# An antibody Fv against a halobacterial luciferase family protein

A loop phenylalanine is the landmark of this site on a luciferase family protein from Halobacteria, with an arginine beside it and histidines and leucines nearby. The binder is an antibody Fv, numbered sequentially along each chain. Nothing here has been measured: structures and effects on binding are all model predictions.

Target sequence: MIRRNSPLVERLIREAGSWPGVTVGDHRFGGTEFLVASREIGHVHGWGMLDVNFLRRLRDVLVDADLTGVHHLLTDSGWTTFMLRTEADYDRARWLLRLSYLYQVSVLQKRADGTEPYAAVDVAAELRKLDPPEAVRAAFERRSAPA

Starting design: VH: QVQLVQSGAEVKKPGSSVKVSCKASGGSLYTSVVSWVRQAPGQGLEWMGWIVQIYRSINYAQKFQGRVIITADESSNTAYMELNSLKSEDTAVYYCAKARLLLSDRGAEIDPDDAAIWGQGTMVTVSS VL: DIVLTQTPLSLPVSLGDQASISCRSSQSLLDRYGDNDFHWYLQKPGQSPKLLIYKVSNRASGVPDRFSGSGSGTDFTLKISRVEAEDLGVYFCSQVSSSDTVTFGAGTKLELK

Folding the sequences together gives this model.
């Protein structure tokens, strides 16, 4: 089997693979997955189909804001599908994957012992750099916290 | 009901090629794993490869790498298997089989409730 | 490639007997989620194969409860508590690897004595 990634997909893999605590691995059907502490934040196929994992409430806000789409197979989930086809798509693809990463890191840091690579990540500062719309930031920070 | 209907039996000479078709009704091949499996007379099952159209994923068993070409046409809901440089050892019944994909929290998985629908088989005989 | 070895290759029975078929994998089939992508098929005479048991122990739709599967890692077993005439045929084990390849065991022919 020969796996060919577009240059944009290769770039995303290199960049996301450099994030503290991210492990890059094979995903079935020729894809590449991104994990942090054994939790998958997303996976991408070589031609640019990017699936990103979110908490359901955050997924809903992202889709409502037209920042990504519902998942191509399982529309009633926290997963999204975004197509990384052109240079113009790259910033949004990275943004989505980084948002998922920061959310997972924020959860993992509550139980980390300080030795994990992501332990030093300043999630609040990194989220500020992403500059999400207010509805997305509110969902991320759980200001209307679920029960 | 999902059904897979394959093209008819073929008699071929050594060194030629065969292309077997597999048309689905009642379900989409585009979002399915479509495998090709053969069975020589009196023998077991031998996986040749698969195609997963939605992921543009094609994989071949090592034994057939270089001789088999698996393709599909979404508009006709039909998958194909072409086997080149035929030998008498290639005399077999050739099956297509499909399983639907579902997404789980761990990515795309085979649907356990719609797994392994098989076509009727296509006899390919290779003789001088 | 992962090799699946079935034993026995031929299993003569009388109707009503228990039957047990073994399949051993050359490599562990356990994935990082604790699942084994391992399956059993039955091919009745003159028919295409049909899924019998998926993911080790789950019966496919319409499969009677006299069929049960078990095992993990490298060793898997299919059991039939009371063989009926409709159960005769060839049983194949199968695996789907993490590298997206499929292999089958050589088959076990369940036949009348």
């Amino acid at each position: 089997m020969i796996r060919r990634n577009s240059p944009l997909v290769e770039r995303l893999i290199r960049e996301a693979g450099s994030w503290p605590g991210v492990t890059v691995g094979d995903h079935r059907f020729g894809g590449t997955e991104f994990l942090v502490a054994s939790r998958e934040i997303g996976h991408v196929h070589g031609w640019g189909m990017l699936d990103v994992n979110f908490l359901r409430r955050l997924r809903d806000v992202l889709v409502d804001a037209d920042l990504t789409g519902v998942h191509h197979l399982l529309t009633d989930s926290g997963w999204t599908t975004f197509m990384l086809r052109t240079e113009a798509d790259y910033d949004r693809a990275r943004w989505l994957l980084r948002l998922s990463y920061l959310y997972q890191v924020s959860v993992l840091q509550k139980r980390a012992d300080g030795t994990e690579p992501y332990a030093a990540v300043d999630v609040a500062a990194e989220l500020r750099k992403l500059d999400p719309p207010e509805a997305v930031r509110a969902a991320f920070e759980r200001r209307s916290a679920p029960a | 009901q999902v059904q897979l209907v394959q093209s008819g039996a073929e008699v071929k000479k050594p060194g030629s090629s065969v292309k077997v078709s597999c048309k689905a009704s009642g379900g989409s091949l585009y979002t399915s794993v479509v495998s090709w499996v053969r069975q020589a007379p009196g023998q077991g099952l031998e996986w040749m490869g698969w195609i997963v159209q939605i992921y543009r994923s094609i994989n071949y068993a090592q034994k057939f790498q270089g001789r088999v070409i698996i393709t599909a046409d979404e508009s006709s809901n039909t998958a194909y298997m072409e086997l080149n440089s035929l030998k008498s050892e290639d005399t077999a019944v050739y099956y297509c089989a499909k399983a639907r994909l579902l997404l789980s929290d761990r990515g795309a998985e085979i649907d356990p409730d719609d797994a392994a629908i098989w076509g009727q088989g296509t006899m390919v005989t290779v003789s001088s | 490639d992962i090799v699946l070895t079935q034993t026995p290759l031929s299993l003569p029975v009388s109707l009503g007997d228990q039957a047990s078929i073994s399949c051993r994998s050359s490599q562990s089939l356990l994935d990082r989620y604790g699942d084994n992508d391992f399956h059993w098929y039955l091919q009745k005479p003159g028919q295409s194969p049909k899924l019998l048991i998926y993911k080790v122990s789950n019966r496919a739709s319409g499969v009677p409860d006299r069929f049960s599967g078990s095992g993990s890692g490298t060793d898997f077993t299919l059991k039939i508590s009371r063989v009926e005439a409709e159960d005769l045929g060839v049983y194949f084990c199968s695996q789907v690897s993490s590298s997206d390849t499929v292999t089958f065991g050589a088959g076990t022919k369940l036949e009348l004595k």

At the start, heavy Val33, Trp50, Val52, Tyr55 and Leu101 gather around target Phe29, while light Asp37 and Asp100 form salt bridges with target Arg28. Each round is compared with the reference, the best design so far.

## The loops around target Phe29 and Arg28

Round 1 changes heavy tyrosine 55 to valine and heavy asparagine 59 to leucine. Computed binding goes down. In CDR-H2, Tyr55 lies against target Phe29, His45, Trp47, Met49 and His72, hydrogen bonding to the last, while Asn59 touches target Met1. The variant has no reliable pose. Valine probably cannot fill the ring's space, though either replacement could contribute.

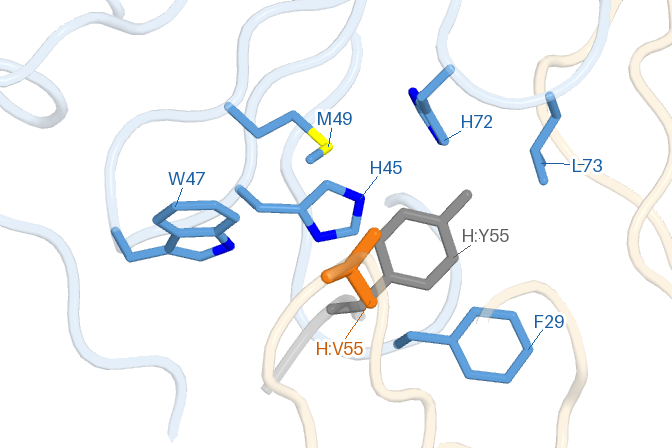
Heavy tyrosine 55 to valine near target Phe29, His45 and His72, with the old side chain gray, the new one orange and target residues blue. Here and below, any dashes link polar atoms that lie close in one sampled model; the text follows the consensus of the predictions, so the two can differ.

Round 2 takes heavy serine 104 to tyrosine and light tyrosine 33 to arginine, and the calculation favors the pair. In CDR-H3, Ser104 only grazes target Trp79, whereas Tyr104 makes a backbone hydrogen bond to target Arg28. In CDR-L1, Arg33 forms salt bridges with target Glu33 and Glu40 where tyrosine had no steady partner. Light Val96 and Ser97 also engage Arg28, while heavy Leu103 leaves target His71 and Trp79. Both replacements enter the reference, their separate contributions unknown.

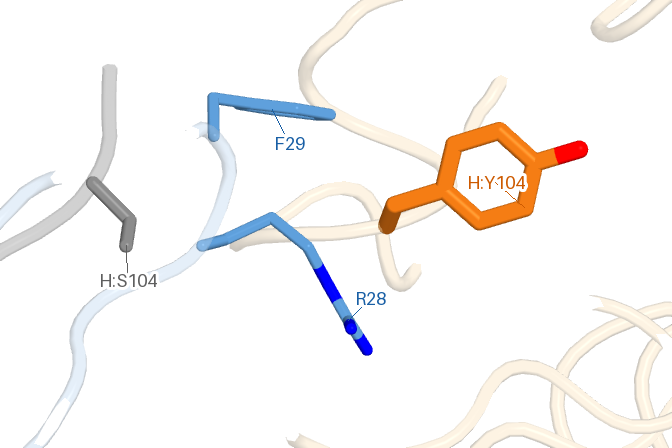
Heavy serine 104 to tyrosine by target Arg28 and Phe29, with the old binder laid onto the new pose.

Round 3 combines heavy tyrosine 55 to serine, leucine 101 to tryptophan and arginine 106 to asparagine. The result is far inferior by the score. Besides the Tyr55 contacts, it disturbs Leu101 against target Phe29 and Leu73, and Arg106 against target Leu74 and Trp79. No dependable pose emerges, so a cavity at 55 and crowding at 101 are only possible causes.

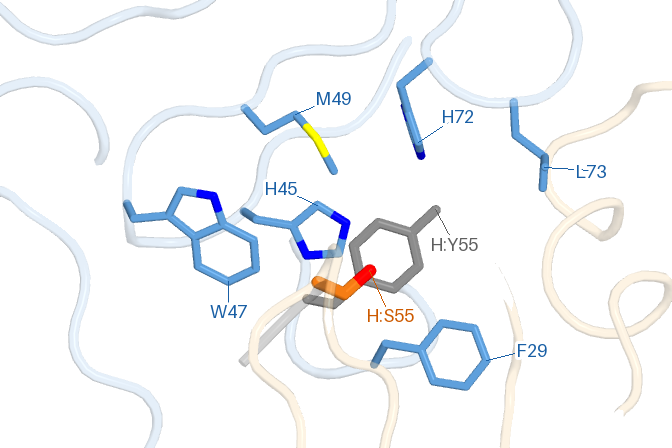
Heavy tyrosine 55 to serine among target Phe29, His45, Trp47 and His72.

In round 4, heavy tyrosine 55 to asparagine accompanies heavy arginine 56 to glutamine, and computed binding falls sharply. Arg56 normally rests on target Trp47 and hydrogen bonds through backbone to target Arg3. The model cannot place this variant with confidence. Amides can hydrogen bond, but presumably offer too little surface to replace the ring and long arginine chain.

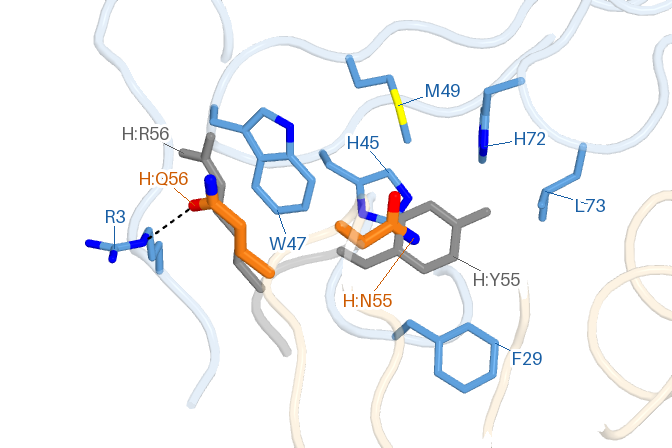
Heavy tyrosine 55 to asparagine and arginine 56 to glutamine near target Arg3, Phe29 and Trp47.

Round 5 brings heavy valine 52 to leucine, heavy isoleucine 110 to valine and light arginine 33 to tyrosine. The calculation strongly disfavors the set. In the reference, Val52 touches target Phe29, Ile110 has no steady partner, and Arg33 pairs with the target glutamates. The pose becomes uncertain. Since the starting design docks with light Tyr33, crowding by Leu52 is a plausible but untested explanation.

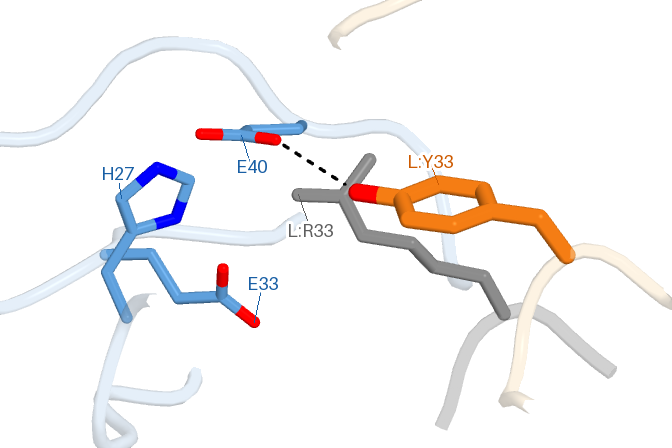
Light arginine 33 to tyrosine near target His27, Glu33 and Glu40.

## CDR-H3, the target leucines and the neighboring loops

Round 6 changes heavy leucine 102 to arginine, heavy aspartate 105 to proline and light serine 98 to phenylalanine. This variant is inferior by the score. Arg102 loses leucine's contact with target Leu74, Pro105 loses aspartate's faint touch on target His27, and Phe98 merely brushes target Arg28, as serine does. Heavy Tyr55 also leaves target Trp47. Lost nonpolar packing may outweigh the contacts gained elsewhere with target Leu73 and Phe29.

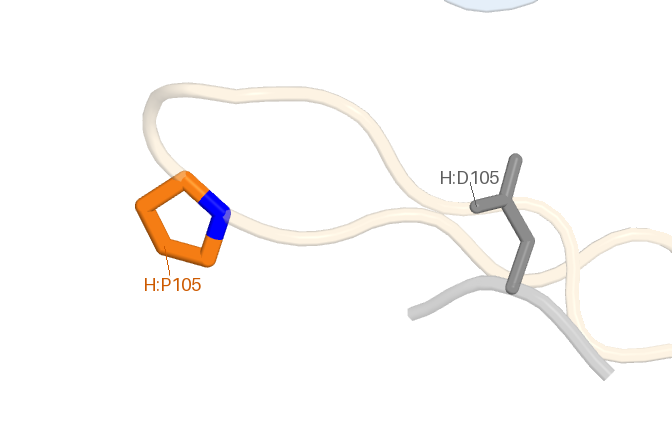
Heavy aspartate 105 to proline, with the old binder laid onto the new pose and no target residue close enough to draw.

With heavy tyrosine 55 to arginine and heavy aspartate 105 to phenylalanine in round 7, computed binding drops. Arg55 keeps target Phe29 and His45, hydrogen bonds to His27 and His45, and pairs with Asp51, but gives up Trp47, Met49 and His72. Phe105 reaches target His71 and Leu74. The new contacts apparently do not make up for the aromatic ring at 55, although neither replacement is isolated.

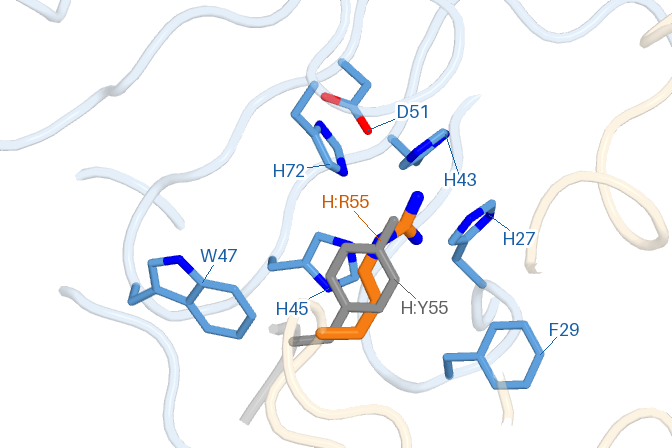
Heavy tyrosine 55 to arginine among target His27, Phe29, His45 and Asp51.

Round 8 tests heavy aspartate 105 to leucine alone, and computed binding stays about level. Leucine trades the glancing contact with target His27 for packing against target Leu73 and Leu74. That chemistry suits the patch, yet brings no clear gain, and the reference stands.

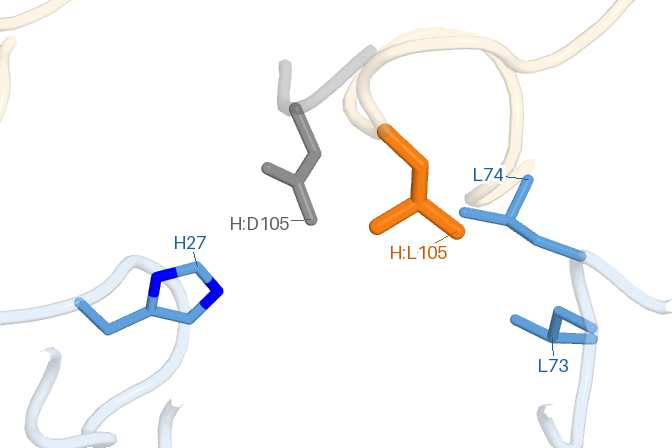
Heavy aspartate 105 to leucine near target His27, Leu73 and Leu74.

Round 9 pairs heavy serine 57 to isoleucine with light valine 96 to leucine, which the calculation disfavors. Ile57 keeps target Phe29 and adds Trp47, but heavy Arg56 loses that tryptophan. In CDR-L3, Leu96 still touches target Arg28, while light Ser97 loses its hydrogen bond and light Asp100 its salt bridge to it. The added bulk may unsettle the polar network around this arginine.

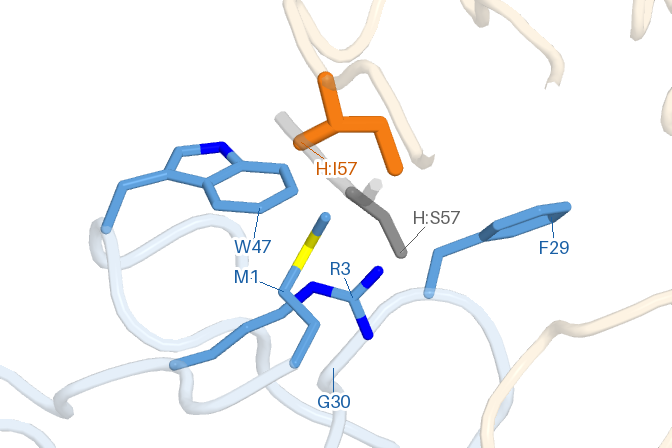
Heavy serine 57 to isoleucine near target Phe29, Gly30 and Trp47.

Round 10 joins heavy aspartate 105 to leucine with light arginine 33 to asparagine and light serine 98 to glycine. Computed binding goes up. Leu105 again meets target Leu73 and Leu74, and Gly98, like serine, scarcely reaches target Arg28. Asn33 abandons the salt bridges, but light Arg32 picks up target Glu40. Heavy Tyr104 now leans on Arg28 and heavy Ser57 hydrogen bonds to the target Phe29 backbone. Since Leu105 alone is neutral, the light replacements probably matter, by themselves or together with it. All three are carried forward.

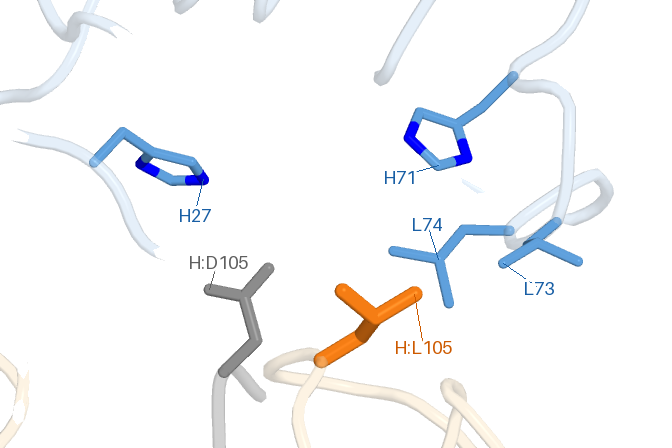
Heavy aspartate 105 to leucine near target His71, Leu73 and Leu74.

## The Arg28 to Gly30 stretch and its surroundings

Round 11, light aspartate 37 to glutamate in CDR-L1, is essentially tied by the score. The longer acid keeps the salt bridge to target Arg28, though hydrogen bonds from heavy Ser57 and light Val96 and Ser97 lapse. Either acid seems to serve, and the reference keeps aspartate.

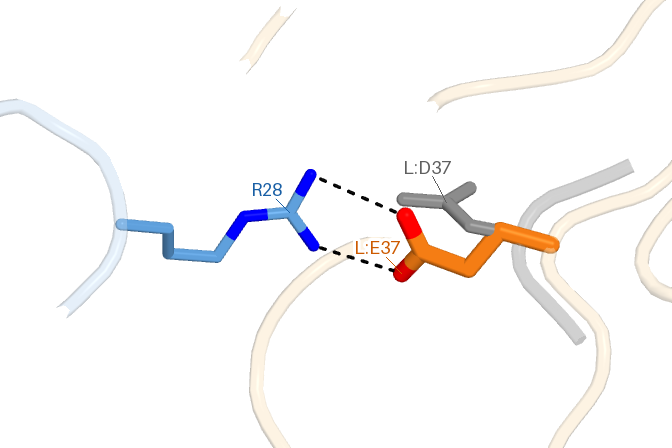
Light aspartate 37 to glutamate beside target Arg28.

Heavy serine 57 to tyrosine, in round 12, leaves computed binding much the same. The ring spreads over target Arg3, Phe29 and Gly30, but serine's hydrogen bond to the Phe29 backbone goes, as do bonds from light Val96 and Asp100. Gains and losses perhaps cancel, and serine stays.

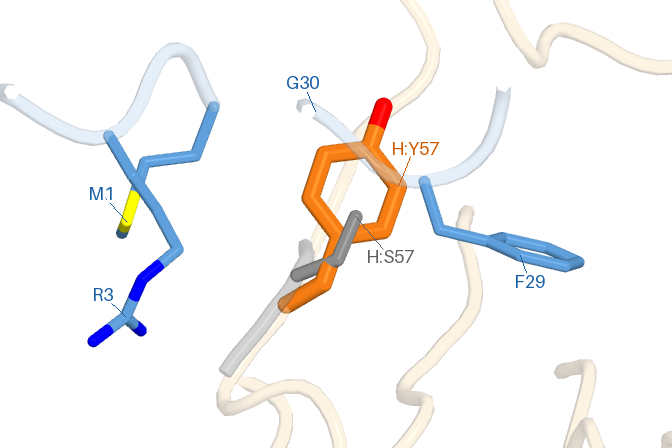
Heavy serine 57 to tyrosine near target Arg3, Phe29 and Gly30.

Round 13 changes heavy tyrosine 30 to serine and heavy valine 52 to proline, and the calculation disfavors it. Neither residue at 30, in CDR-H1, has a steady target contact, and Pro52 touches target Phe29 just as valine does. The contacts do not explain the drop; altered loop shape is one possibility.

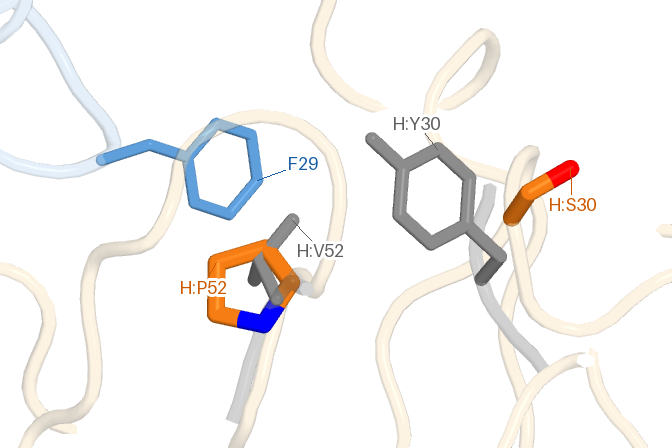
Heavy valine 52 to proline and tyrosine 30 to serine, with target Phe29.

Round 14 takes light valine 96 to isoleucine, and the variant is superior by the score. Isoleucine retains the backbone hydrogen bond to target Arg28 and additionally reaches target Phe29. Heavy Ile54 gains target Met49 and a backbone bond to Trp47, while heavy Ser57 packing and a light Ser97 bond are lost. Isoleucine likely helps by adding reach while keeping valine's branching, which leucine lacks. It joins the reference.

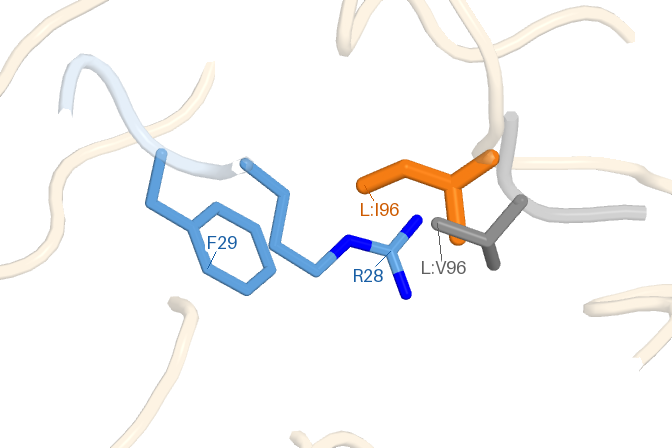
Light valine 96 to isoleucine by target Arg28 and Phe29.

In round 15, heavy leucine 105 to proline sends computed binding steeply down. Leucine covers target Leu73 and Leu74, whereas the proline variant has no trustworthy pose. Proline probably removes that packing and constrains CDR-H3. It also makes no steady contact in round 6, although that complex still docks.

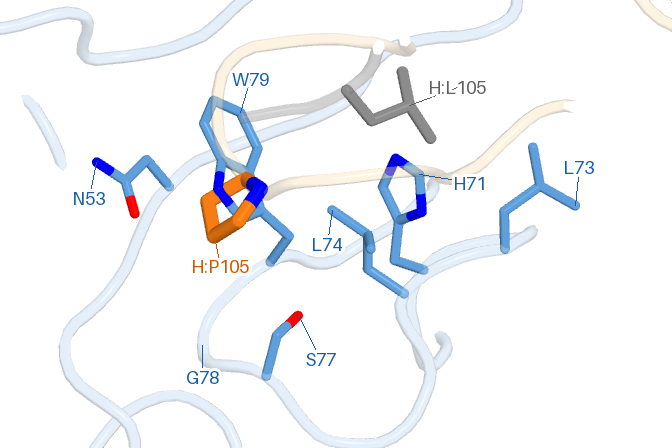
Heavy leucine 105 to proline near target Leu73 and Leu74, with the variant laid onto the earlier design's pose.

## What the site asks for

The round 14 design is best overall, far superior to the start by the score and with a confidently predicted interface. It carries heavy Tyr104 and Leu105 and light Asn33, Ile96 and Gly98.

Final design: VH: QVQLVQSGAEVKKPGSSVKVSCKASGGSLYTSVVSWVRQAPGQGLEWMGWIVQIYRSINYAQKFQGRVIITADESSNTAYMELNSLKSEDTAVYYCAKARLLLYLRGAEIDPDDAAIWGQGTMVTVSS VL: DIVLTQTPLSLPVSLGDQASISCRSSQSLLDRNGDNDFHWYLQKPGQSPKLLIYKVSNRASGVPDRFSGSGSGTDFTLKISRVEAEDLGVYFCSQISGSDTVTFGAGTKLELK

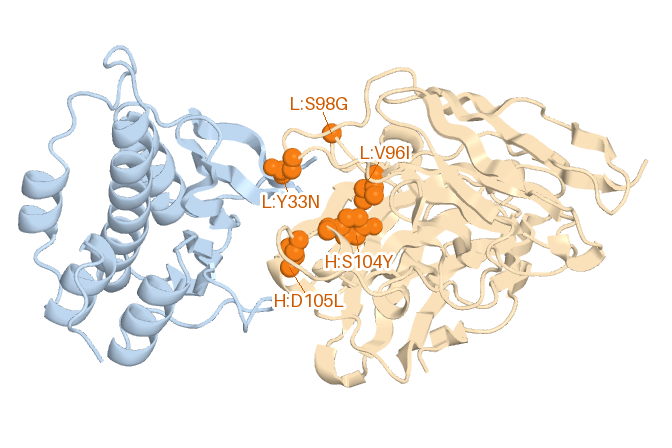
The final complex, with the target pale blue, the binder pale orange and side chains that differ from the start as orange spheres.

The predictions favor enclosing target Phe29 with nonpolar and aromatic side chains: heavy Val33, Trp50, Val52, Tyr55, Leu101 and Tyr104, plus light Ile96. Heavy Tyr55 also reaches target His45, Met49 and His72, and every variant replacing it fares worse, though always alongside other replacements. Target Arg28 suits acids at light 37 and 100, while target Leu73 and Leu74 suit heavy CDR-H3 leucines. Light Arg32 supplies a positive charge for target Glu33, and the best design needs none at light 33. The calculations argue against proline at heavy 105 and, less directly, against replacing heavy Val52 or adding bulk that disrupts the bonds to Arg28.